# Mutating an antibody Fv against a Propionibacteriales helix-turn-helix protein

Target, a helix-turn-helix protein from Propionibacteriales: MTPNLTEAEMAERRRVGATITELRKKAGWRADQFANHIGISRPYLSNIEAGRKPITKVLLARIADALDVPQIAIARPELFDQAA

Starting Fv, numbered sequentially along each chain: VH: QVQLVQSGAEVKKPGSSVKVSCKASGGTFSNYRVGWVRQAPGQGLEWVGSVLPSFGTANYARKFQGRVTITADKSSNIAYMELTSLRFEDTAVYYCARRLWMIDPDGSPDNEDNRDVWGQGTTVTVSS VL: QSALTQPPSASGSPGQSVTISCTGTYNNVNFRELVSWYQQHAGKVPKLMIFEVSKRPSGVPDRFSGSKSGNTASLTVSGLQAEDEADYYCSSITVRKKLWVFGGGTKLTVL

The two are predicted to dock like this:
């Protein structure tokens, strides 16, 4: 468990969240619709997009599938192979 | 422990319809998708369709589009699959399965043990 | 045909290891952590053995393991026992289209 984040880790979370927001909006999804579509709550999606919470490997897979993009367009999948 | 109990075996004529029920006991359909999967004699597993009871939306395999209707009543915890215009090749065991869909990192109600629960199957035989 | 291709059969001797493959046949999906494996003995309901590529439900022995590489997922059964003789199906979902896809199945024989 990593209770405190480095500045680099916080910046990466914000980048990933911003990427998700932009890809979702480009695909025409409102936040509430998209959260429902990928099987999470709207507050959780808000936290992901704002960089307040990290995504998981499973959530990355759901988001990438839903938006029809490769996972690497959102985040580097190899970083999650260590966290599991 | 959650169990899914399906209605009994059916023998039907070609051109007729069948409606199979699936009741959850010891648990609920909330936060889950309920899927229907069939298996013809000697064949593999084939998805028919699913419903997300919390939102009432259903999705069907293209092969069954137009002759299957899947519904769920979350208050009674019963899901239904109705297949119309039955053909001989619809003879199969039809399973319902409850699979976790809605996730929350802080509060998943079912962990790995209850993520995926299958009913006992309902044999539907189509013969003249 | 299934969008997930499995070999129709596999075999091994008791105590050995067998790997069953599952290959996606289209789109850019690398199975995306959404792969499950089911075991089905003759006349029985399918049982979930692996979910999210490599996770085991409680009660599934650790000699059952899952992995993926590119567009191929693998189920490895080590320390083969007679009771492992069954049909094995890989499965995946698509979130975009809400589909639940099964492979064609692999009949595992313990020699």
């Amino acid at each position: 468990m990593t209770p405190n984040l480095t500045e680099a880790e916080m910046a990466e979370r914000r980048r990933v969240g911003a990427t998700i927001t932009e890809l979702r909006k480009k695909a025409g999804w409102r936040a509430d619709q998209f959260a429902n579509h990928i099987g999470i709550s709207r507050p959780y999606l808000s936290n992901i997009e704002a960089g307040r919470k990290p995504i998981t490997k499973v959530l990355l897979a759901r988001i990438a599938d839903a938006l029809d993009v490769p996972q690497i367009a959102i985040a580097r999948p190899e970083l999650f192979d260590q966290a599991a | 422990q959650v169990q899914l109990v399906q209605s009994g075996a059916e023998v039907k004529k070609p051109g007729s319809s069948v409606k199979v029920s699936c009741k959850a006991s010891g648990g609920t359909f909330s936060n889950y998708r309920v899927g229907w999967v069939r298996q013809a004699p000697g064949q593999g597993l084939e998805w028919v369709g699913s419903v997300l009871p919390s939102f009432g939306t259903a999705n069907y395999a293209r092969k069954f589009q137009g002759r299957v209707t899947i519904t769920a009543d979350k208050s009674s915890n019963i899901a239904y699959m109705e297949l119309t215009s039955l053909r001989f090749e619809d003879t199969a065991v039809y399973y319902c399965a409850r699979r976790l869909w809605m996730i929350d990192p802080d509060g998943s109600p079912d962990n790995e043990d209850n993520r995926d629960v299958w009913g006992q199957g309902t044999t539907v035989t189509v013969s003249s | 045909q299934s969008a997930l291709t499995q070999p129709p059969s596999a075999s091994g001797s008791p105590g050995q290891s067998v790997t069953i493959s599952c290959t996606g046949t289209y789109n850019n999906v690398n199975f995306r952590e959404l792969v499950s494996w089911y075991q089905q003995h003759a006349g029985k309901v399918p049982k979930l053995m692996i979910f999210e590529v490599s996770k085991r439900p409680s009660g599934v022995p650790d000699r059952f393991s899952g992995s993926k590489s590119g567009n191929t997922a693998s189920l490895t059964v080590s320390g083969l026992q007679a009771e492992d003789e069954a049909d094995y199906y890989c499965s995946s979902i698509t979130v975009r289209k809400k589909l639940w896809v099964f492979g064609g199945g692999t009949k595992l024989t313990v020699l």

Every structure here, and every rise, fall or lack of change in affinity, is a computed estimate rather than a measurement.

## Step 1

Problem: What does VH F55I + VL T94P do to the starting design?

Solution: Predicted affinity is much lower. In the baseline, F55 of CDR-H2 rests against target N36, and T94 of CDR-L3 grazes target D65. The variant has no reliable pose. Losing the ring or constraining the loop with proline could each be responsible.

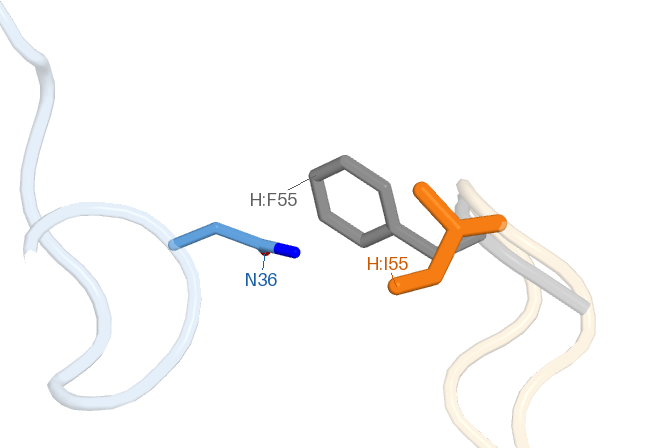
VH F55I near target N36, with the variant overlaid on the earlier pose: old side chain gray, new one orange, target blue. In every panel, a dashed line is a polar contact in that particular model; the description keeps to bonds found in a majority of the models.

## Step 2

Problem: How does VH I103V, in CDR-H3, fare?

Solution: It is expected to hurt. I103 makes a backbone-to-backbone hydrogen bond with target G39 and lies against target I40 and R62. The variant cannot be placed confidently, but the shorter valine may fill this space less well.

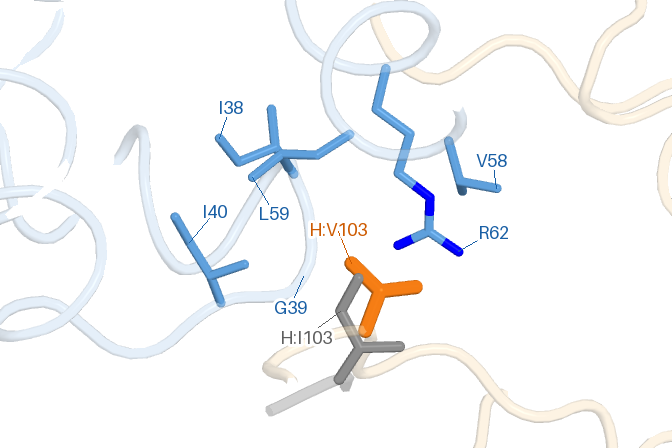
VH I103V with target G39, I40 and R62.

## Step 3

Problem: What follows from VL L34W, in CDR-L1?

Solution: Predicted affinity is lower. L34 sits against target A61 and R62, where tryptophan may be too bulky, though no dependable pose is available to show this.

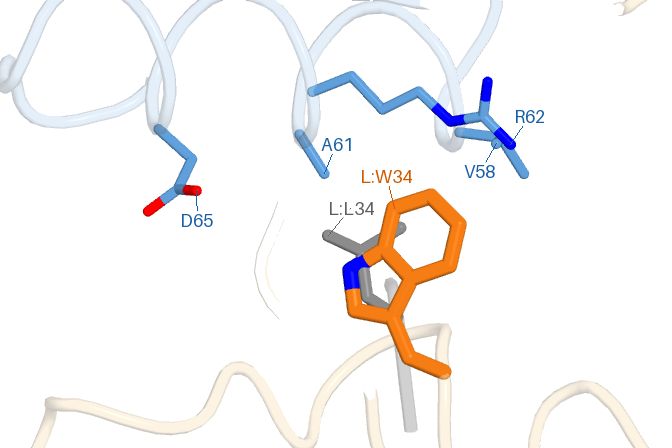
VL L34W with target V58, A61, R62 and D65.

## Step 4

Problem: What happens with VH I103F + VL L34V?

Solution: The pair is expected to hurt badly. Both original residues touch target R62, and the mutations enlarge one while shrinking the other. With the pose uncertain and neither mutation tried alone, the loss cannot be assigned.

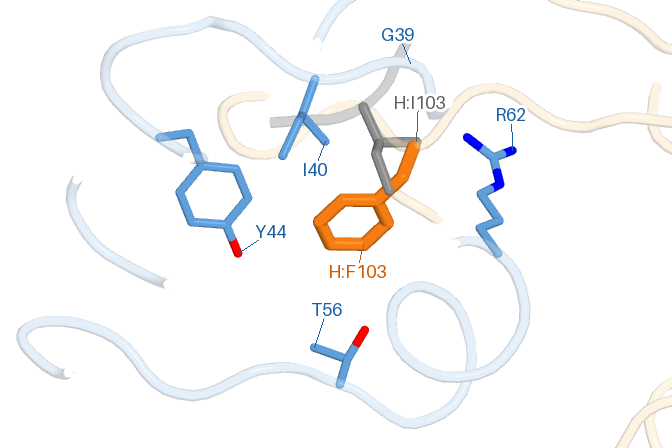
VH I103F with target I40, Y44, T56 and R62.

## Step 5

Problem: What is the effect of VL I93F, in CDR-L3?

Solution: Predicted affinity is much higher, and this becomes the baseline. I93 only brushes target D65, and F93 only brushes target R62 and D65. Elsewhere, VH D104 gains packing and hydrogen bonds with target S41, while VH I103 loses its packing on target I40. The ring may act indirectly, by settling the neighboring loops.

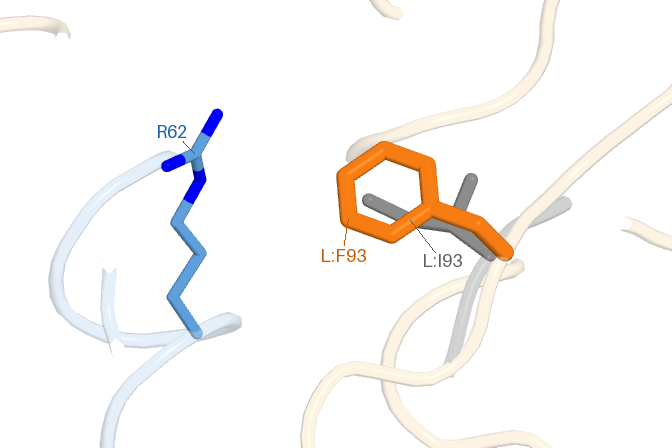
VL I93F beside target R62.

## Step 6

Problem: How does VH P105M + VL E52L compare with the baseline?

Solution: The pair gives much lower predicted affinity. P105 of CDR-H3 leans on target Y44, and E52 of CDR-L2 on target V58. No trustworthy pose emerges for the variant. Proline's rigidity may matter, but its loss is not tested separately.

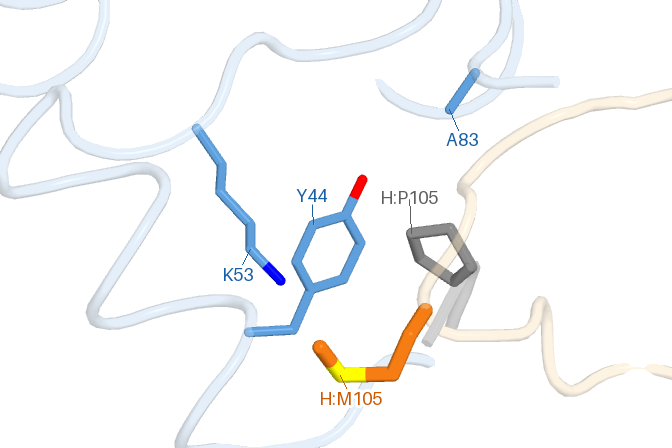
VH P105M near target Y44 and K53, with the variant overlaid on the earlier pose.

## Step 7

Problem: What does VH D106T, in CDR-H3, change?

Solution: Predicted affinity is about the same, so D106 stays. Its salt bridge with target K53 disappears, and threonine finds no lasting contact. Hydrogen bonds from VH W101 to target N36 and from VH D104 to target S41 also go, while VL R96 gains a salt bridge with target D68. Either the K53 bridge contributes little or the changes offset each other.

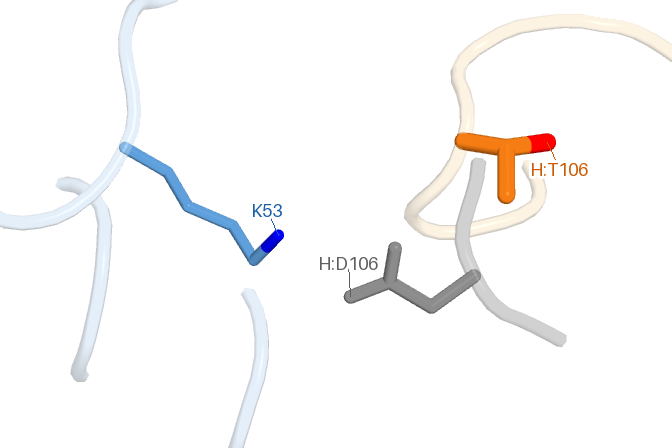
VH D106T beside target K53.

## Step 8

Problem: What comes of VL E52D + VL R96D?

Solution: Together they are expected to hurt greatly. E52 contacts target V58, and R96 of CDR-L3 lies against target A66 and D68. The variant's pose is unresolved. Repulsion between D96 and target D68 is plausible, but the shorter side chain at VL 52 may also cost something.

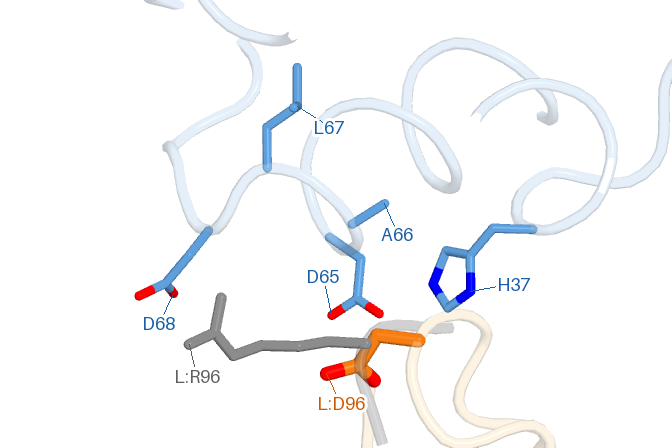
VL R96D with target D65, A66 and D68.

## Step 9

Problem: How does the design respond to VL N30A, in CDR-L1?

Solution: Predicted affinity is essentially unchanged, and N30 is kept. Asparagine skims target A61 and D65, whereas alanine packs against D65. VH W101 loses its hydrogen bond to the backbone of target N36. The amide at VL 30 appears dispensable.

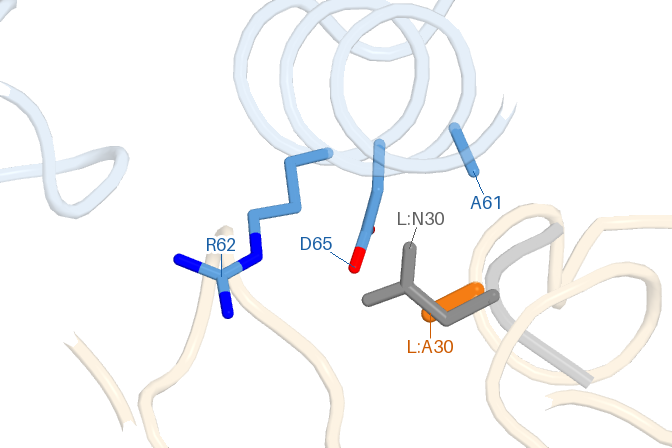
VL N30A with target A61, R62 and D65.

## Step 10

Problem: What is the result of VH L52V + VL N30D?

Solution: This combination is expected to hurt. In CDR-H2, the light touch of L52 on target N36 is lost with valine. D30 puts a negative charge near target D65, although VL R96 gains a salt bridge with target D68. Since neutral alanine is tolerated at VL 30, repulsion is a reasonable suspect, but L52V may contribute.

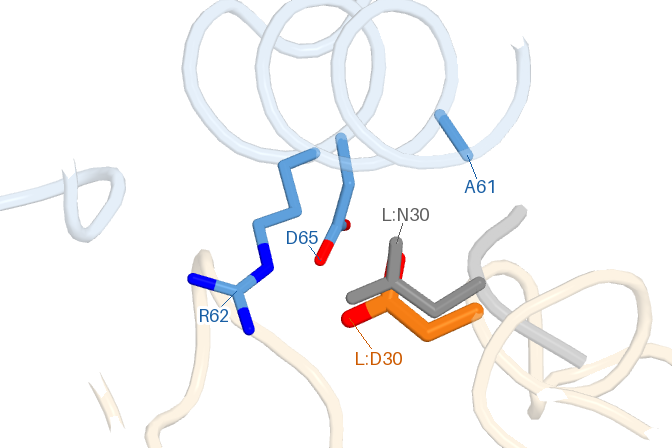
VL N30D with target A61, R62 and D65.

## Step 11

Problem: Where does VH R115M + VL T94K leave the design?

Solution: Predicted affinity is far lower, and the variant's placement is uncertain. R115 of CDR-H3 has no persistent target contact, and T94 only grazes target D65, so the contacts do not explain the loss. Either residue might support loop shape.

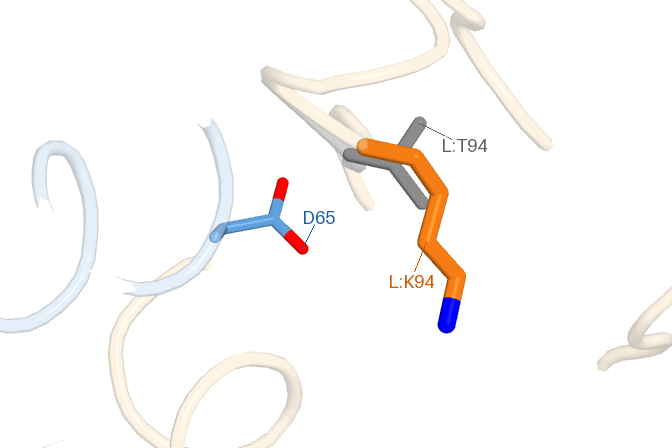
VL T94K beside target D65.

## Step 12

Problem: What does VL F93Q do?

Solution: It is expected to hurt severely. Glutamine loses the ring's faint contacts with target R62 and D65. VH I103 regains its packing on target I40, but hydrogen bonds from VH D104 to target S41 and from VH W101 to target N36 vanish. Step 7 loses those bonds with no net cost, so the likelier cause is the loss of a large hydrophobic support at VL 93.

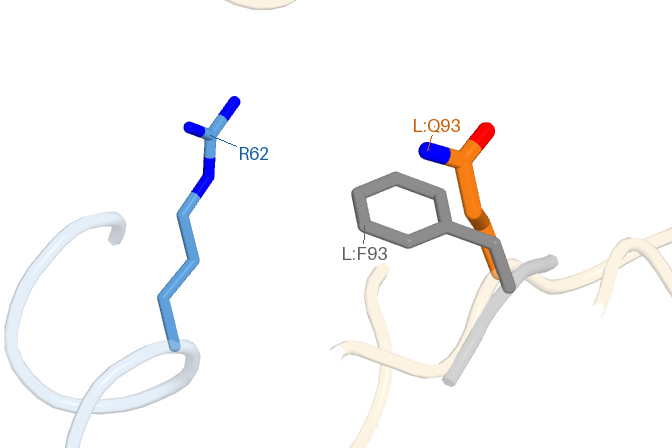
VL F93Q beside target R62.

## Step 13

Problem: How does VH I103K perform?

Solution: Predicted affinity is lower. Lysine keeps the backbone hydrogen bond with target G39 but loses the packing on target R62, whose positive charge probably suits it poorly. Added contacts of VH P105 with target T56, VH D106 with target Y44 and VL L34 with target R62 do not make up the difference.

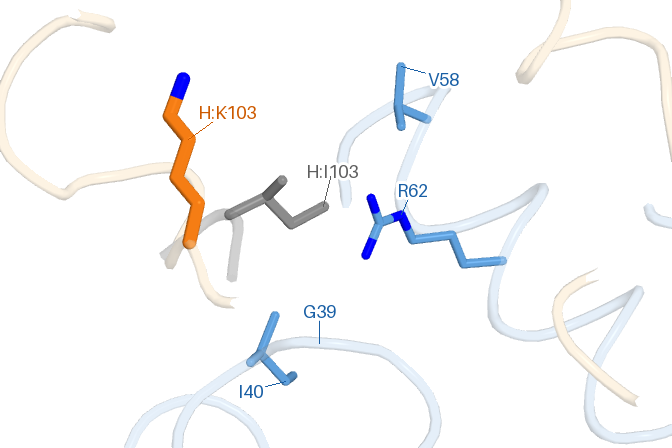
VH I103K with target G39, I40, V58 and R62.

## Step 14

Problem: What is the outcome of VH M102V, in CDR-H3?

Solution: The mutation is expected to hurt. Methionine covers target G39 and I40, while valine scarcely reaches G39. VH I103 picks up target I40, but VH W101 loses its hydrogen bond to target N36, and VH D104 loses its hold on target Y44 and the backbone of target S41. Methionine's length seems useful here.

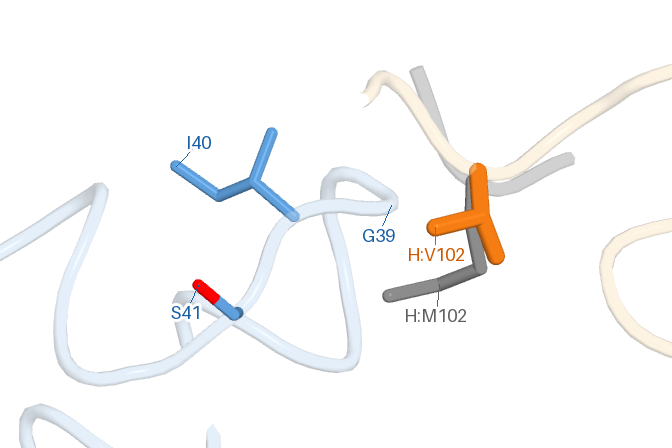
VH M102V with target G39, I40 and S41.

## Step 15

Problem: What do VH I103Y + VL E33F bring?

Solution: The pair is expected to help and becomes the baseline. Y103 retains the bond to target G39 and the packing on target R62. It also reaches target I40, Y44, V58 and L59, and hydrogen-bonds to target T56. In CDR-L1, F33 touches target A61 more lightly than E33 does. Hydrogen bonds from VH W101 to target N36 and from VH D104 to target S41 are lost.

The contacts point toward tyrosine, whose ring can fill a largely hydrophobic site while its hydroxyl finds a partner. Phenylalanine in step 4 lacks that hydroxyl, but it comes with a different second mutation and baseline. Neither Y103 nor F33 is tested alone, so the credit belongs to the pair.

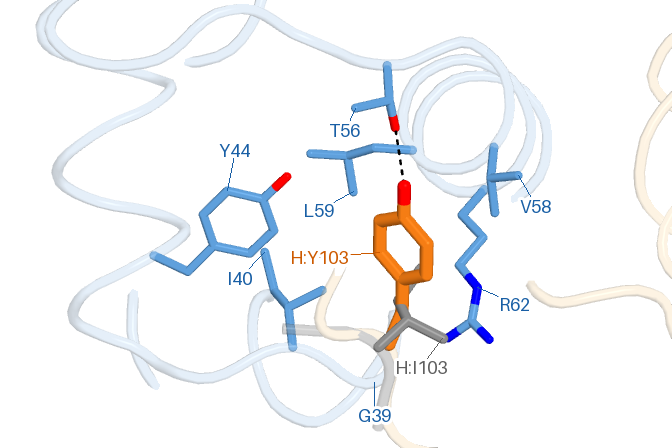
VH I103Y with target G39, I40, Y44, T56, V58, L59 and R62.

## What this target wants from a binder

The best design carries VL I93F + VH I103Y + VL E33F. Its predicted affinity is much higher than at the start, and its interface is modelled with moderate confidence.

Final Fv: VH: QVQLVQSGAEVKKPGSSVKVSCKASGGTFSNYRVGWVRQAPGQGLEWVGSVLPSFGTANYARKFQGRVTITADKSSNIAYMELTSLRFEDTAVYYCARRLWMYDPDGSPDNEDNRDVWGQGTTVTVSS VL: QSALTQPPSASGSPGQSVTISCTGTYNNVNFRFLVSWYQQHAGKVPKLMIFEVSKRPSGVPDRFSGSKSGNTASLTVSGLQAEDEADYYCSSFTVRKKLWVFGGGTKLTVL

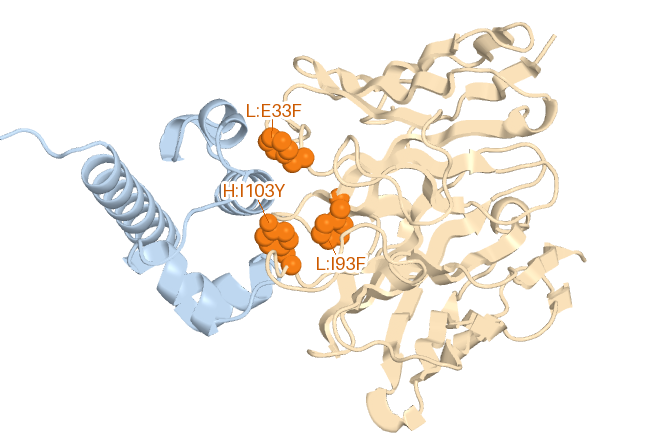
The final complex, with the target pale blue, the binder pale orange and side chains that differ from the start as orange spheres.

The predictions favor large, mostly hydrophobic side chains in CDR-H3. VH W101 covers target I38, G39 and R62, and the long VH M102 covers target G39 and I40. VH Y103 combines broad packing with hydrogen bonds to target G39 and T56. VH P105 meets target Y44, while the bridge from VH D106 to target K53 appears replaceable.

In CDR-L3, the predictions favor phenylalanine at VL 93 despite its slight direct contact. VL V95 lies against target I38, R62, D65 and A66, VL R96 against target A66 and D68, and VL K98 hydrogen-bonds to target H37. Of these three, only R96 is ever mutated.

The predictions disfavor valine at VH 102 or 103, lysine at VH 103, tryptophan at VL 34 and glutamine at VL 93. Acidic residues near target D65 and D68 also look unfavorable, as does replacing VH F55, VH P105, VL E52 or VL T94, though that evidence comes only from paired mutations.